The target was the extradiol ring-cleavage dioxygenase LigAB LigA subunit domain-containing protein from Nitrososphaerota.

Target sequence: MPLMYGYPEPKFYRLHKFALQLHKSRELREKFKEDPESVMNQFNLSDEEKELVKSQDPIKMFHAGISPYAIFYIVWEGYGLITRPVQEQMLYNRLKEKR

Starting antibody Fv, with heavy (H:) and light (L:) chains each numbered sequentially: VH: QVQLQQPGTELVKPGASVKLSCKASGYKFTSRTMHWVKQRPGQGLEWIGHINLWTDKINYNEKFKRMATLTVDKSSSTAYMQLSSLTSEDSAVYYCARQLTFSTPAMDYWGQGTSVTVSS VL: EIQMTQTTSSLSASLGDRVTISCRASQDIYNLLNWYQQKPDGTVKLLIYYASNLHSGVPSRFSGSGSGTDYSLTISNLEQEDIATYFCQQTYDDPWTFGGGTKLEIK

A model of the two together, with the target as the first chain:
């Protein structure tokens, strides 16, 4: 179950920082799209954190306890799904429905 | 420098299977998605499916799901498509094609295609 | 499944001409449309992605336009090497589908 009280689990702290850096830096997003593994290795992510990011699966990330904002920064801004149609954006709403 | 190498021709009997190869070079194989596309003589192009080599997720066009199987050998940077239970309607040129980036759903490099002929 | 229609299957034009090839989708595809060139030898190249973005290495005489359901590829100052069949493709919804192609010949 995701945390209801607003704080990510401590074990995902670096993943959330990574997501924020993707949001803040267009240069990092461009590098991430080209070679995501190389960029992820710069952030000292744990193996579990790397597998969550690598999955490209917002449902998996949500059930693991990753905040919706971090998922948005990684999946839509990082991988570039933000330009996808309304059906892709509605996937986020369906994530909130599945527990 | 990016190249996708495919064999030129394959001859197969009706009802048989064939395994088509696509050897990639000049880029990081596991950082891209690979697509397969069918073209029958004098006809348009049909998307068969793709495999995301980063996540290992495979998506098929439902039309081809029962006869096409996508696999890869990451150590040799080679993608494969197996076609089973072939009929004369499966005679076509089959292309592999690389997706530009995960965020850009466009195929920027194509193999030369393998011409598959199904005849008795 | 989204149908992509290229009404003109074959087109003849003279060197130096401006040529426009049309593509229509059966529903809005939100500019998720690509253009490909297939040479007579079967070689396929990406020309345009996301309706109007010119792919790296493609001559600037190629341009893409359109929105909603109606899209066009324009070739200005037609050259001999432009003899090819041109396909549009939507990537909005699975399965990804191609138009039937427009074969361009130079008279």
């Amino acid at each position: 179950m995701p945390l209801m009280y607003g704080y990510p689990e401590p074990k995902f702290y670096r993943l959330h920082k990574f997501a924020l850096q993707l949001h803040k830096s267009r240069e990092l997003r461009e590098k991430f799209k080209e070679d995501p593994e190389s960029v992820m290795n710069q952030f000292n992510l744990s193996d579990e954190e790397k597998e969550l990011v690598k999955s490209q699966d917002p449902i998996k990330m949500f059930h693991a306890g990753i905040s919706p904002y971090a998922i948005f920064y990684i999946v839509w801004e990082g991988y570039g799904l933000i330009t996808r149609p309304v059906q892709e954006q509605m996937l986020y709403n369906r994530l909130k429905e599945k527990r | 420098q990016v190249q996708l190498q495919q064999p030129g021709t394959e001859l197969v009997k009706p009802g048989a299977s064939v395994k088509l190869s696509c050897k990639a070079s000049g880029y990081k194989f596991t950082s891209r998605t690979m697509h397969w596309v069918k073209q029958r003589p004098g006809q348009g192009l049909e998307w068969i499916g793709h495999i995301n080599l980063w996540t290992d997720k495979i998506n098929y066009n439902e039309k081809f799901k029962r006869m096409a199987t996508l696999t890869v050998d990451k150590s040799s940077s080679t993608a494969y498509m197996q076609l089973s239970s072939l009929t004369s309607e499966d005679s076509a040129v089959y292309y592999c094609a690389r997706q530009l980036t995960f965020s850009t759903p466009a195929m920027d490099y194509w193999g030369q295609g393998t011409s598959v002929t199904v005849s008795s | 499944e989204i149908q992509m229609t290229q009404t003109t299957s074959s087109l003849s034009a003279s060197l130096g001409d401006r040529v426009t090839i049309s593509c229509r989708a059966s529903q809005d595809i939100y500019n998720l449309l690509n253009w490909y060139q297939q040479k007579p030898d079967g070689t396929v190249k990406l020309l345009i992605y996301y309706a109007s973005n010119l792919h790296s290495g493609v001559p600037s005489r190629f341009s893409g336009s359109g929105s909603g359901t109606d899209y066009s590829l324009t070739i200005s100052n037609l050259e001999q090497e432009d003899i090819a069949t041109y396909f549009c493709q939507q990537t909005y919804d699975d399965p990804w589908t191609f138009g039937g192609g427009t074969k361009l010949e130079i008279k």

All structures and binding effects reported here were predicted by a model, and experiments might show otherwise.

The first design carried H:p.Trp54Asn in CDR-H2. The contacts of the original tryptophan were unknown, because the starting Fv, the initial template, could not be placed reliably on the target. The mutation gave a predicted loss and was dropped. The variant's placement was also uncertain, but a small amide may have offered too little surface to replace the indole ring.

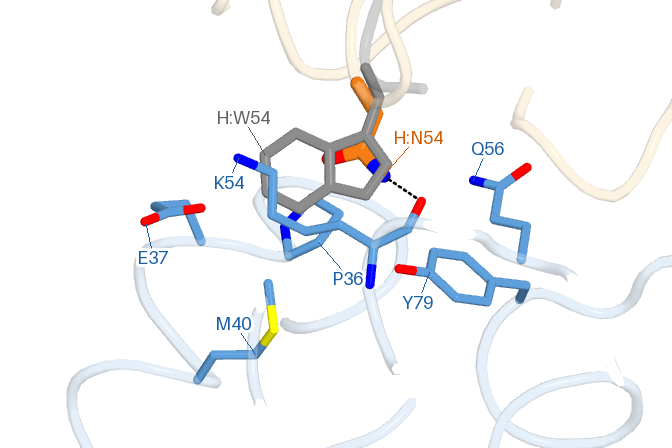
H:p.Trp54Asn near target Pro36, Met40, Gln56 and Tyr79, with the old side chain in gray, the new one in orange and target residues in blue. Here and below, any dashes link polar atoms that lie close in one sampled model; the text counts only contacts that most of the models share.

H:p.Trp54Tyr exchanged the same tryptophan for another aromatic residue. This design scored below the template and yielded no dependable binding geometry. Since neither replacement matched tryptophan, the size or shape of the indole probably mattered beyond aromatic character alone.

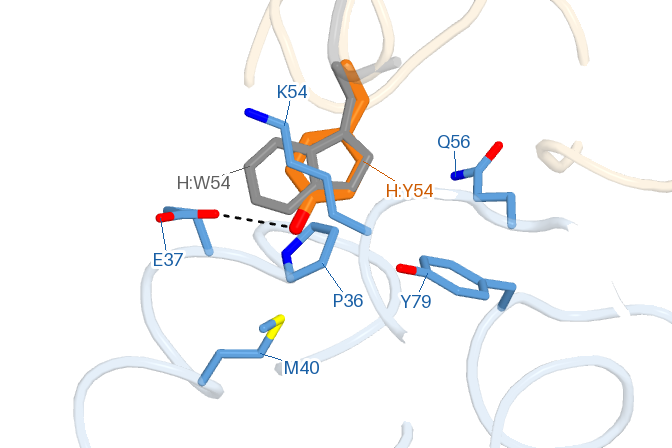
H:p.Trp54Tyr with target Pro36, Glu37, Met40, Lys54, Gln56 and Tyr79.

Also in CDR-H2, H:p.Asn52Ser shortened a polar residue whose partners were undefined. The predicted effect was negative. No contacts could be assigned to the serine, although its hydroxyl may have lacked the reach of the amide for hydrogen bonding.

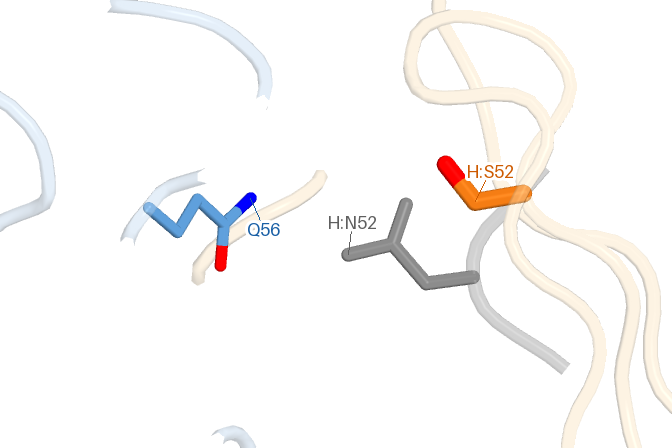
H:p.Asn52Ser beside target Gln56.

H:p.Phe102Tyr added a hydroxyl to a CDR-H3 ring with no established contacts. The design was predicted to bind more weakly, so the starting Fv remained the template. The complex was still poorly defined, leaving only the tentative inference that the site disfavored a polar tip on the ring.

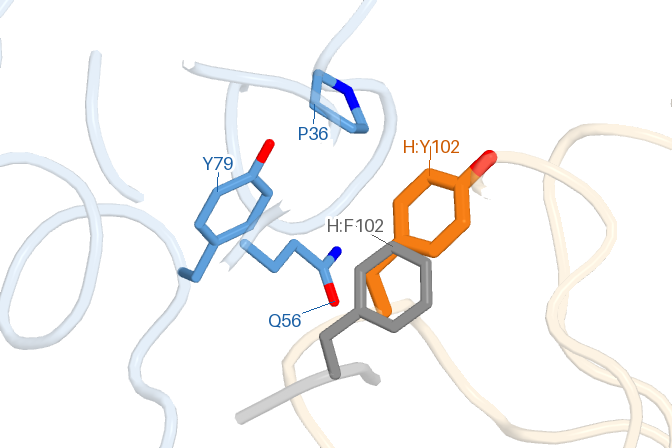
H:p.Phe102Tyr with target Pro36, Gln56 and Tyr79.

H:p.Leu100Ile moved the branch point of an aliphatic CDR-H3 side chain, again with no known target partners. The result was a predicted gain, and this design became the template. The Fv could now be placed on the target, yet H:Ile100 made no persistent contact with it. Branching closer to the backbone may have helped indirectly by restricting the shape of the loop.

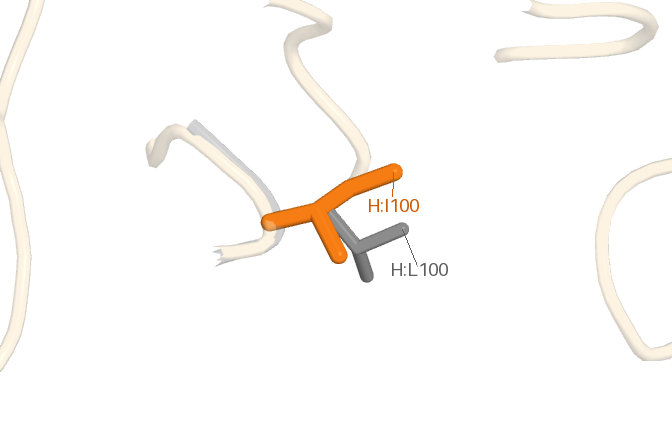
H:p.Leu100Ile, with no target residue near enough to be drawn.

H:p.Thr55Leu altered a CDR-H2 threonine that rested against target Ser55 and Gln56. The mutation was predicted to destabilize the complex and was not kept. The variant had no reliable docking position. A longer, purely nonpolar side chain plausibly fitted this polar patch less well than the compact threonine.

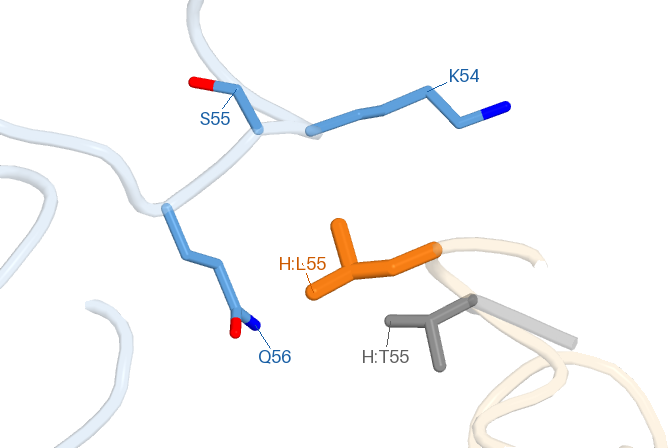
H:p.Thr55Leu next to target Lys54, Ser55 and Gln56.

In CDR-H1, H:p.Thr33Ile replaced a residue that had no consistent contact with the target. The design scored above the template and succeeded it, carrying H:Ile33 and H:Ile100 forward. The new isoleucine did not engage the target either, but the Fv shifted its position. Greater hydrophobic bulk may have adjusted packing among the antibody loops, although the contacts did not establish a cause.

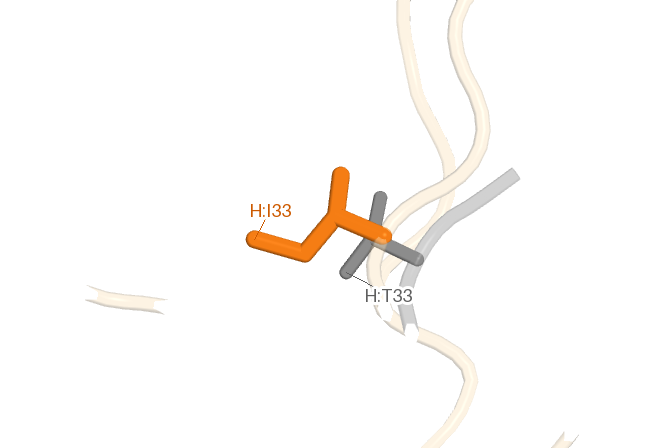
H:p.Thr33Ile, with no target residue within drawing range.

H:p.Phe102Ile removed the CDR-H3 ring, which in the current template lay against target Gln56 and Tyr79. A large predicted loss followed, and the phenylalanine was retained. The binding geometry became uncertain. Hydrophobicity alone appeared insufficient, perhaps because a branched side chain could not present a flat face to the target's amide and phenol groups.

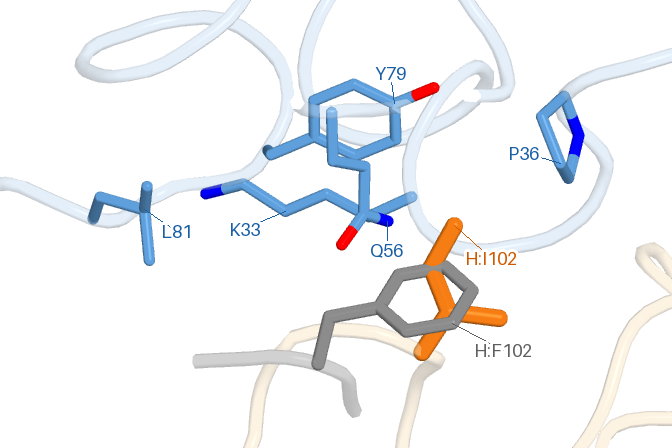
H:p.Phe102Ile among target Lys33, Pro36, Gln56, Tyr79 and Leu81.

Further along CDR-H3, H:p.Thr104Ile changed a threonine with no stable target partner. The predicted effect was about neutral, and the template stayed as it was. The isoleucine likewise formed no lasting contact, while elsewhere L:Tyr92 came to rest against target Arg84. That added contact apparently brought no net benefit.

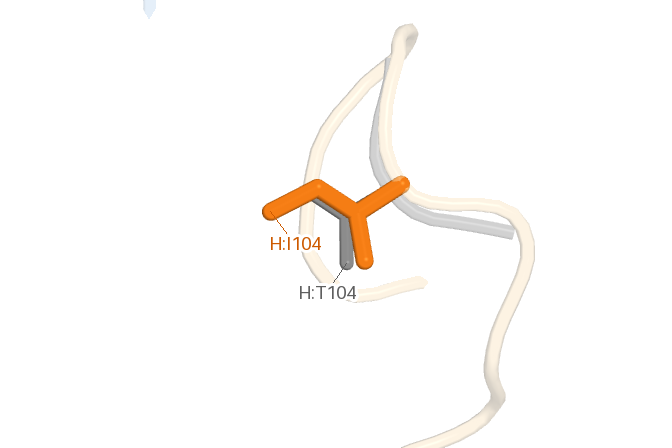
H:p.Thr104Ile, with no target residue close enough to show.

The next design combined H:p.Arg32Gln/p.Ile100Pro/p.Ala106Gly. H:Arg32 in CDR-H1 formed a salt bridge with target Glu34 and a hydrogen bond to its backbone, whereas the CDR-H3 residues H:Ile100 and H:Ala106 had no regular target contacts. The design scored far below the template and could not be positioned with confidence. Loss of the positive charge could have contributed, as could the altered backbone preferences of proline and glycine, but these effects were not separable.

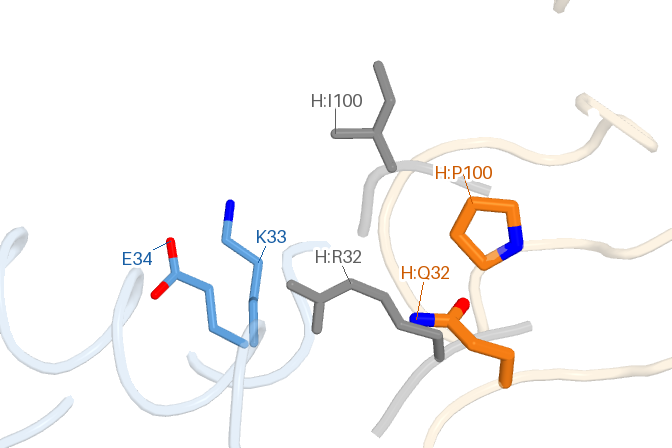
H:p.Arg32Gln/p.Ile100Pro with target Lys33 and Glu34.

H:p.Arg32Gly, made alone, removed the side chain that paired with target Glu34. This variant was predicted to bind much more weakly and was discarded. No trustworthy arrangement of the complex emerged. A change at this position was thus sufficient for a large predicted loss, consistent with the arginine anchoring CDR-H1 to an acidic residue on a target helix, though glycine's flexibility may also have played a part.

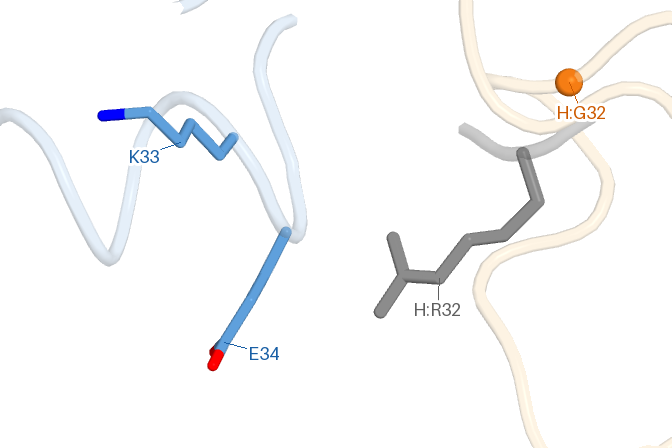
H:p.Arg32Gly beside target Lys33 and Glu34.

H:p.Phe102Tyr/p.Ser103Ile was then paired with L:p.Leu32Gly. In the template, H:Phe102 contacted target Gln56 and Tyr79, H:Ser103 sat against target Gly80, and L:Leu32 in CDR-L1 had no sustained contact. The predicted effect was strongly negative. The Fv moved, so that H:Tyr102 met target Pro36, while H:Ile103 lay against target Tyr79, Gly80 and Arg84 and made a backbone hydrogen bond to that arginine. H:Trp54 gained a backbone hydrogen bond to target Lys54, H:Thr55 packed against the same lysine, and H:Pro105 reached target Arg84.

However, the hydrogen bonds from H:Arg32 to the target Glu34 backbone and from H:Asn52 to target Gln56 disappeared, as did the packing of H:Trp54 against target Glu37. The new contacts seemingly did not compensate for those displaced, and no single mutation could be held responsible.

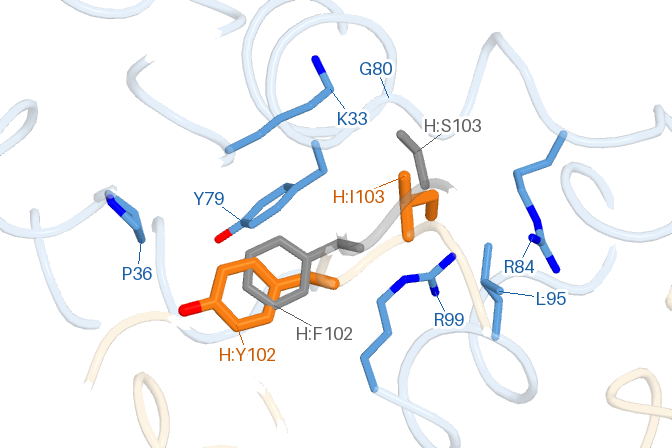
H:p.Phe102Tyr/p.Ser103Ile with target residues including Pro36, Tyr79, Gly80 and Arg84.

Another design joined H:p.Arg32Tyr/p.Lys57Glu with L:p.Trp96Gln. H:Arg32 bonded to target Glu34, H:Lys57 in CDR-H2 formed a salt bridge with target Asp57, and L:Trp96 in CDR-L3 did not consistently touch the target. The combination was predicted to destabilize the complex greatly and was rejected. Its contacts could not be determined. Removing both cations and placing a carboxylate near target Asp57 offered a likely explanation, although the light-chain mutation might also have disturbed packing within the Fv.

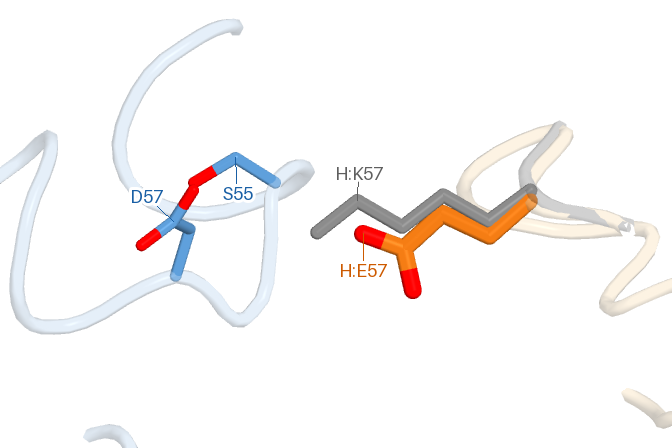
H:p.Lys57Glu near target Ser55 and Asp57, with the variant superimposed on the template's pose.

H:p.Ser31Gly/p.Asn52Tyr/p.Ser103Ala spanned the heavy-chain CDRs. H:Ser31 grazed target Glu34, Asp35 and Pro36, H:Asn52 hydrogen-bonded to target Gln56, and H:Ser103 abutted target Gly80. The outcome was a large predicted loss, with no well-defined complex. A bulky tyrosine may have disrupted the bond to target Gln56, but the removal of either serine could also have mattered.

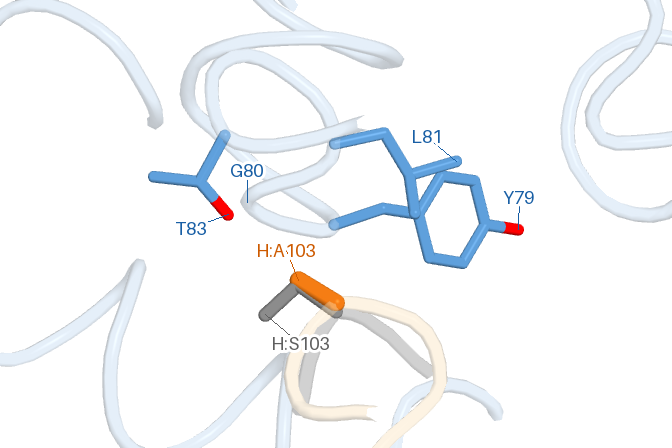
H:p.Ser103Ala near target Tyr79, Gly80, Leu81 and Thr83, with the variant overlaid on the template's pose.

H:p.Phe102Tyr recurred as a single mutation, now in the template where the phenyl ring packed against target Gln56 and Tyr79. It scored below that template and was not adopted. The tyrosine kept those partners and also reached target Leu81, but H:Arg32 lost its hydrogen bond to the backbone of target Glu34. Accommodating the hydroxyl may have strained the neighboring interface, in line with the predicted loss from the same mutation in the starting Fv.

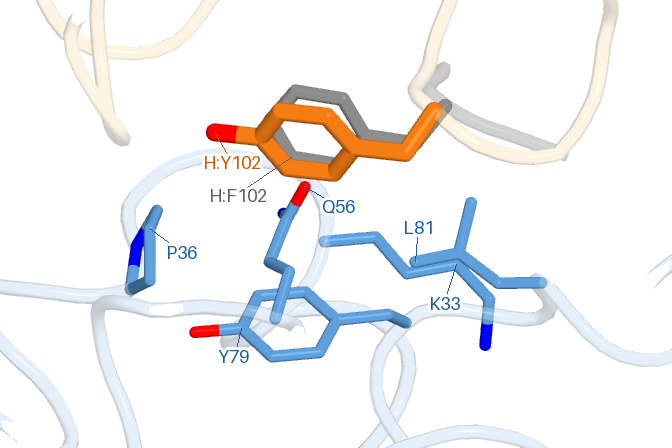
H:p.Phe102Tyr among target Lys33, Pro36, Gln56, Tyr79 and Leu81.

H:p.Leu53Ile was combined with L:p.Leu32Tyr/p.Pro95Thr, changing residues in CDR-H2, CDR-L1 and CDR-L3 that all lacked persistent target contacts. The design was predicted to bind more tightly and became the template. L:Tyr32 brushed target Thr83, while H:Ile53 and L:Thr95 acquired no stable partners. So marginal a contact did not clearly explain the gain, which could have come from any of the mutations or their combination.

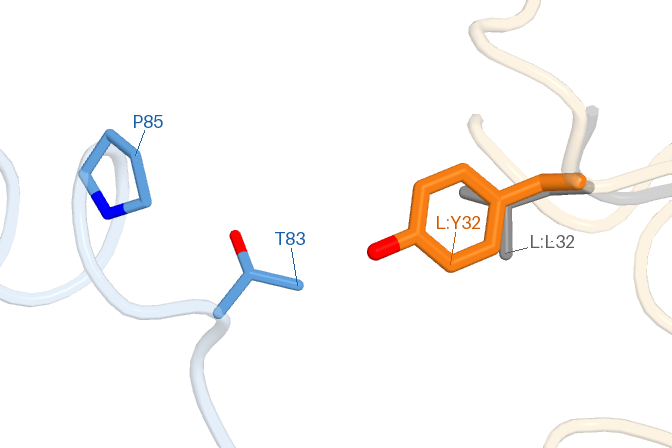
L:p.Leu32Tyr with target Thr83 and Pro85.

This last design was the best overall, carrying H:p.Thr33Ile/p.Leu53Ile/p.Leu100Ile and L:p.Leu32Tyr/p.Pro95Thr. It scored far above the starting Fv, and its interface was predicted with moderate confidence.

Final sequence: VH: QVQLQQPGTELVKPGASVKLSCKASGYKFTSRIMHWVKQRPGQGLEWIGHINIWTDKINYNEKFKRMATLTVDKSSSTAYMQLSSLTSEDSAVYYCARQITFSTPAMDYWGQGTSVTVSS VL: EIQMTQTTSSLSASLGDRVTISCRASQDIYNYLNWYQQKPDGTVKLLIYYASNLHSGVPSRFSGSGSGTDYSLTISNLEQEDIATYFCQQTYDDTWTFGGGTKLEIK

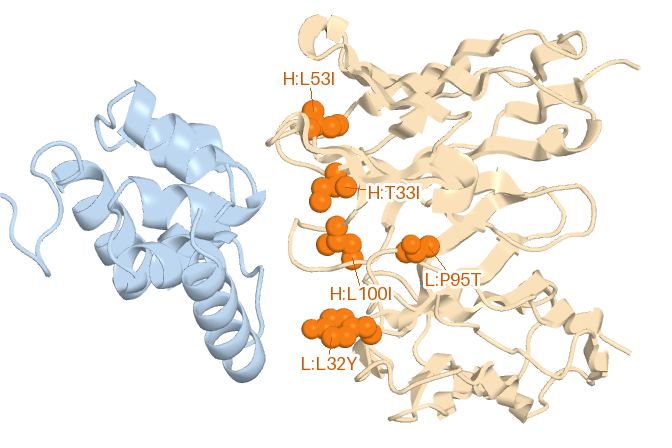
The whole final complex, with the target in pale blue, the Fv in pale orange and side chains that differ from the start as orange spheres.

Overall, the predictions favored a heavy-chain interface with an aromatic center. H:Trp54 spread across target Pro36, Glu37, Met40, Lys54, Gln56 and Tyr79 and hydrogen-bonded to that tyrosine, while H:Phe102 lay against target Gln56 and Tyr79. Tryptophan was preferred to asparagine or tyrosine at the former position, and phenylalanine to isoleucine or tyrosine at the latter. Compact polar residues suited the adjacent sites: H:Asn52 hydrogen-bonded to target Gln56, H:Thr55 packed against it, and H:Ser103, which was never varied alone, fitted against target Gly80.

Basic side chains complemented the acidic residues around this center. H:Arg32 paired with target Glu34, H:Lys28 with target Asp35 and Glu37, and H:Lys57 with target Asp57 while also bonding to the backbone of target Ser55. Of these, only the arginine was tested by a single mutation. Framework residue H:Lys74 lay near target Lys54, a possible repulsion that remained unexamined.

The predictions therefore argued against replacing the central aromatics, removing the cations that formed salt bridges, shortening H:Asn52 or putting a larger nonpolar residue in place of H:Thr55. They favored keeping that contact surface intact and adjusting loop positions with little or no target contact, notably with isoleucine at heavy-chain positions 33 and 100.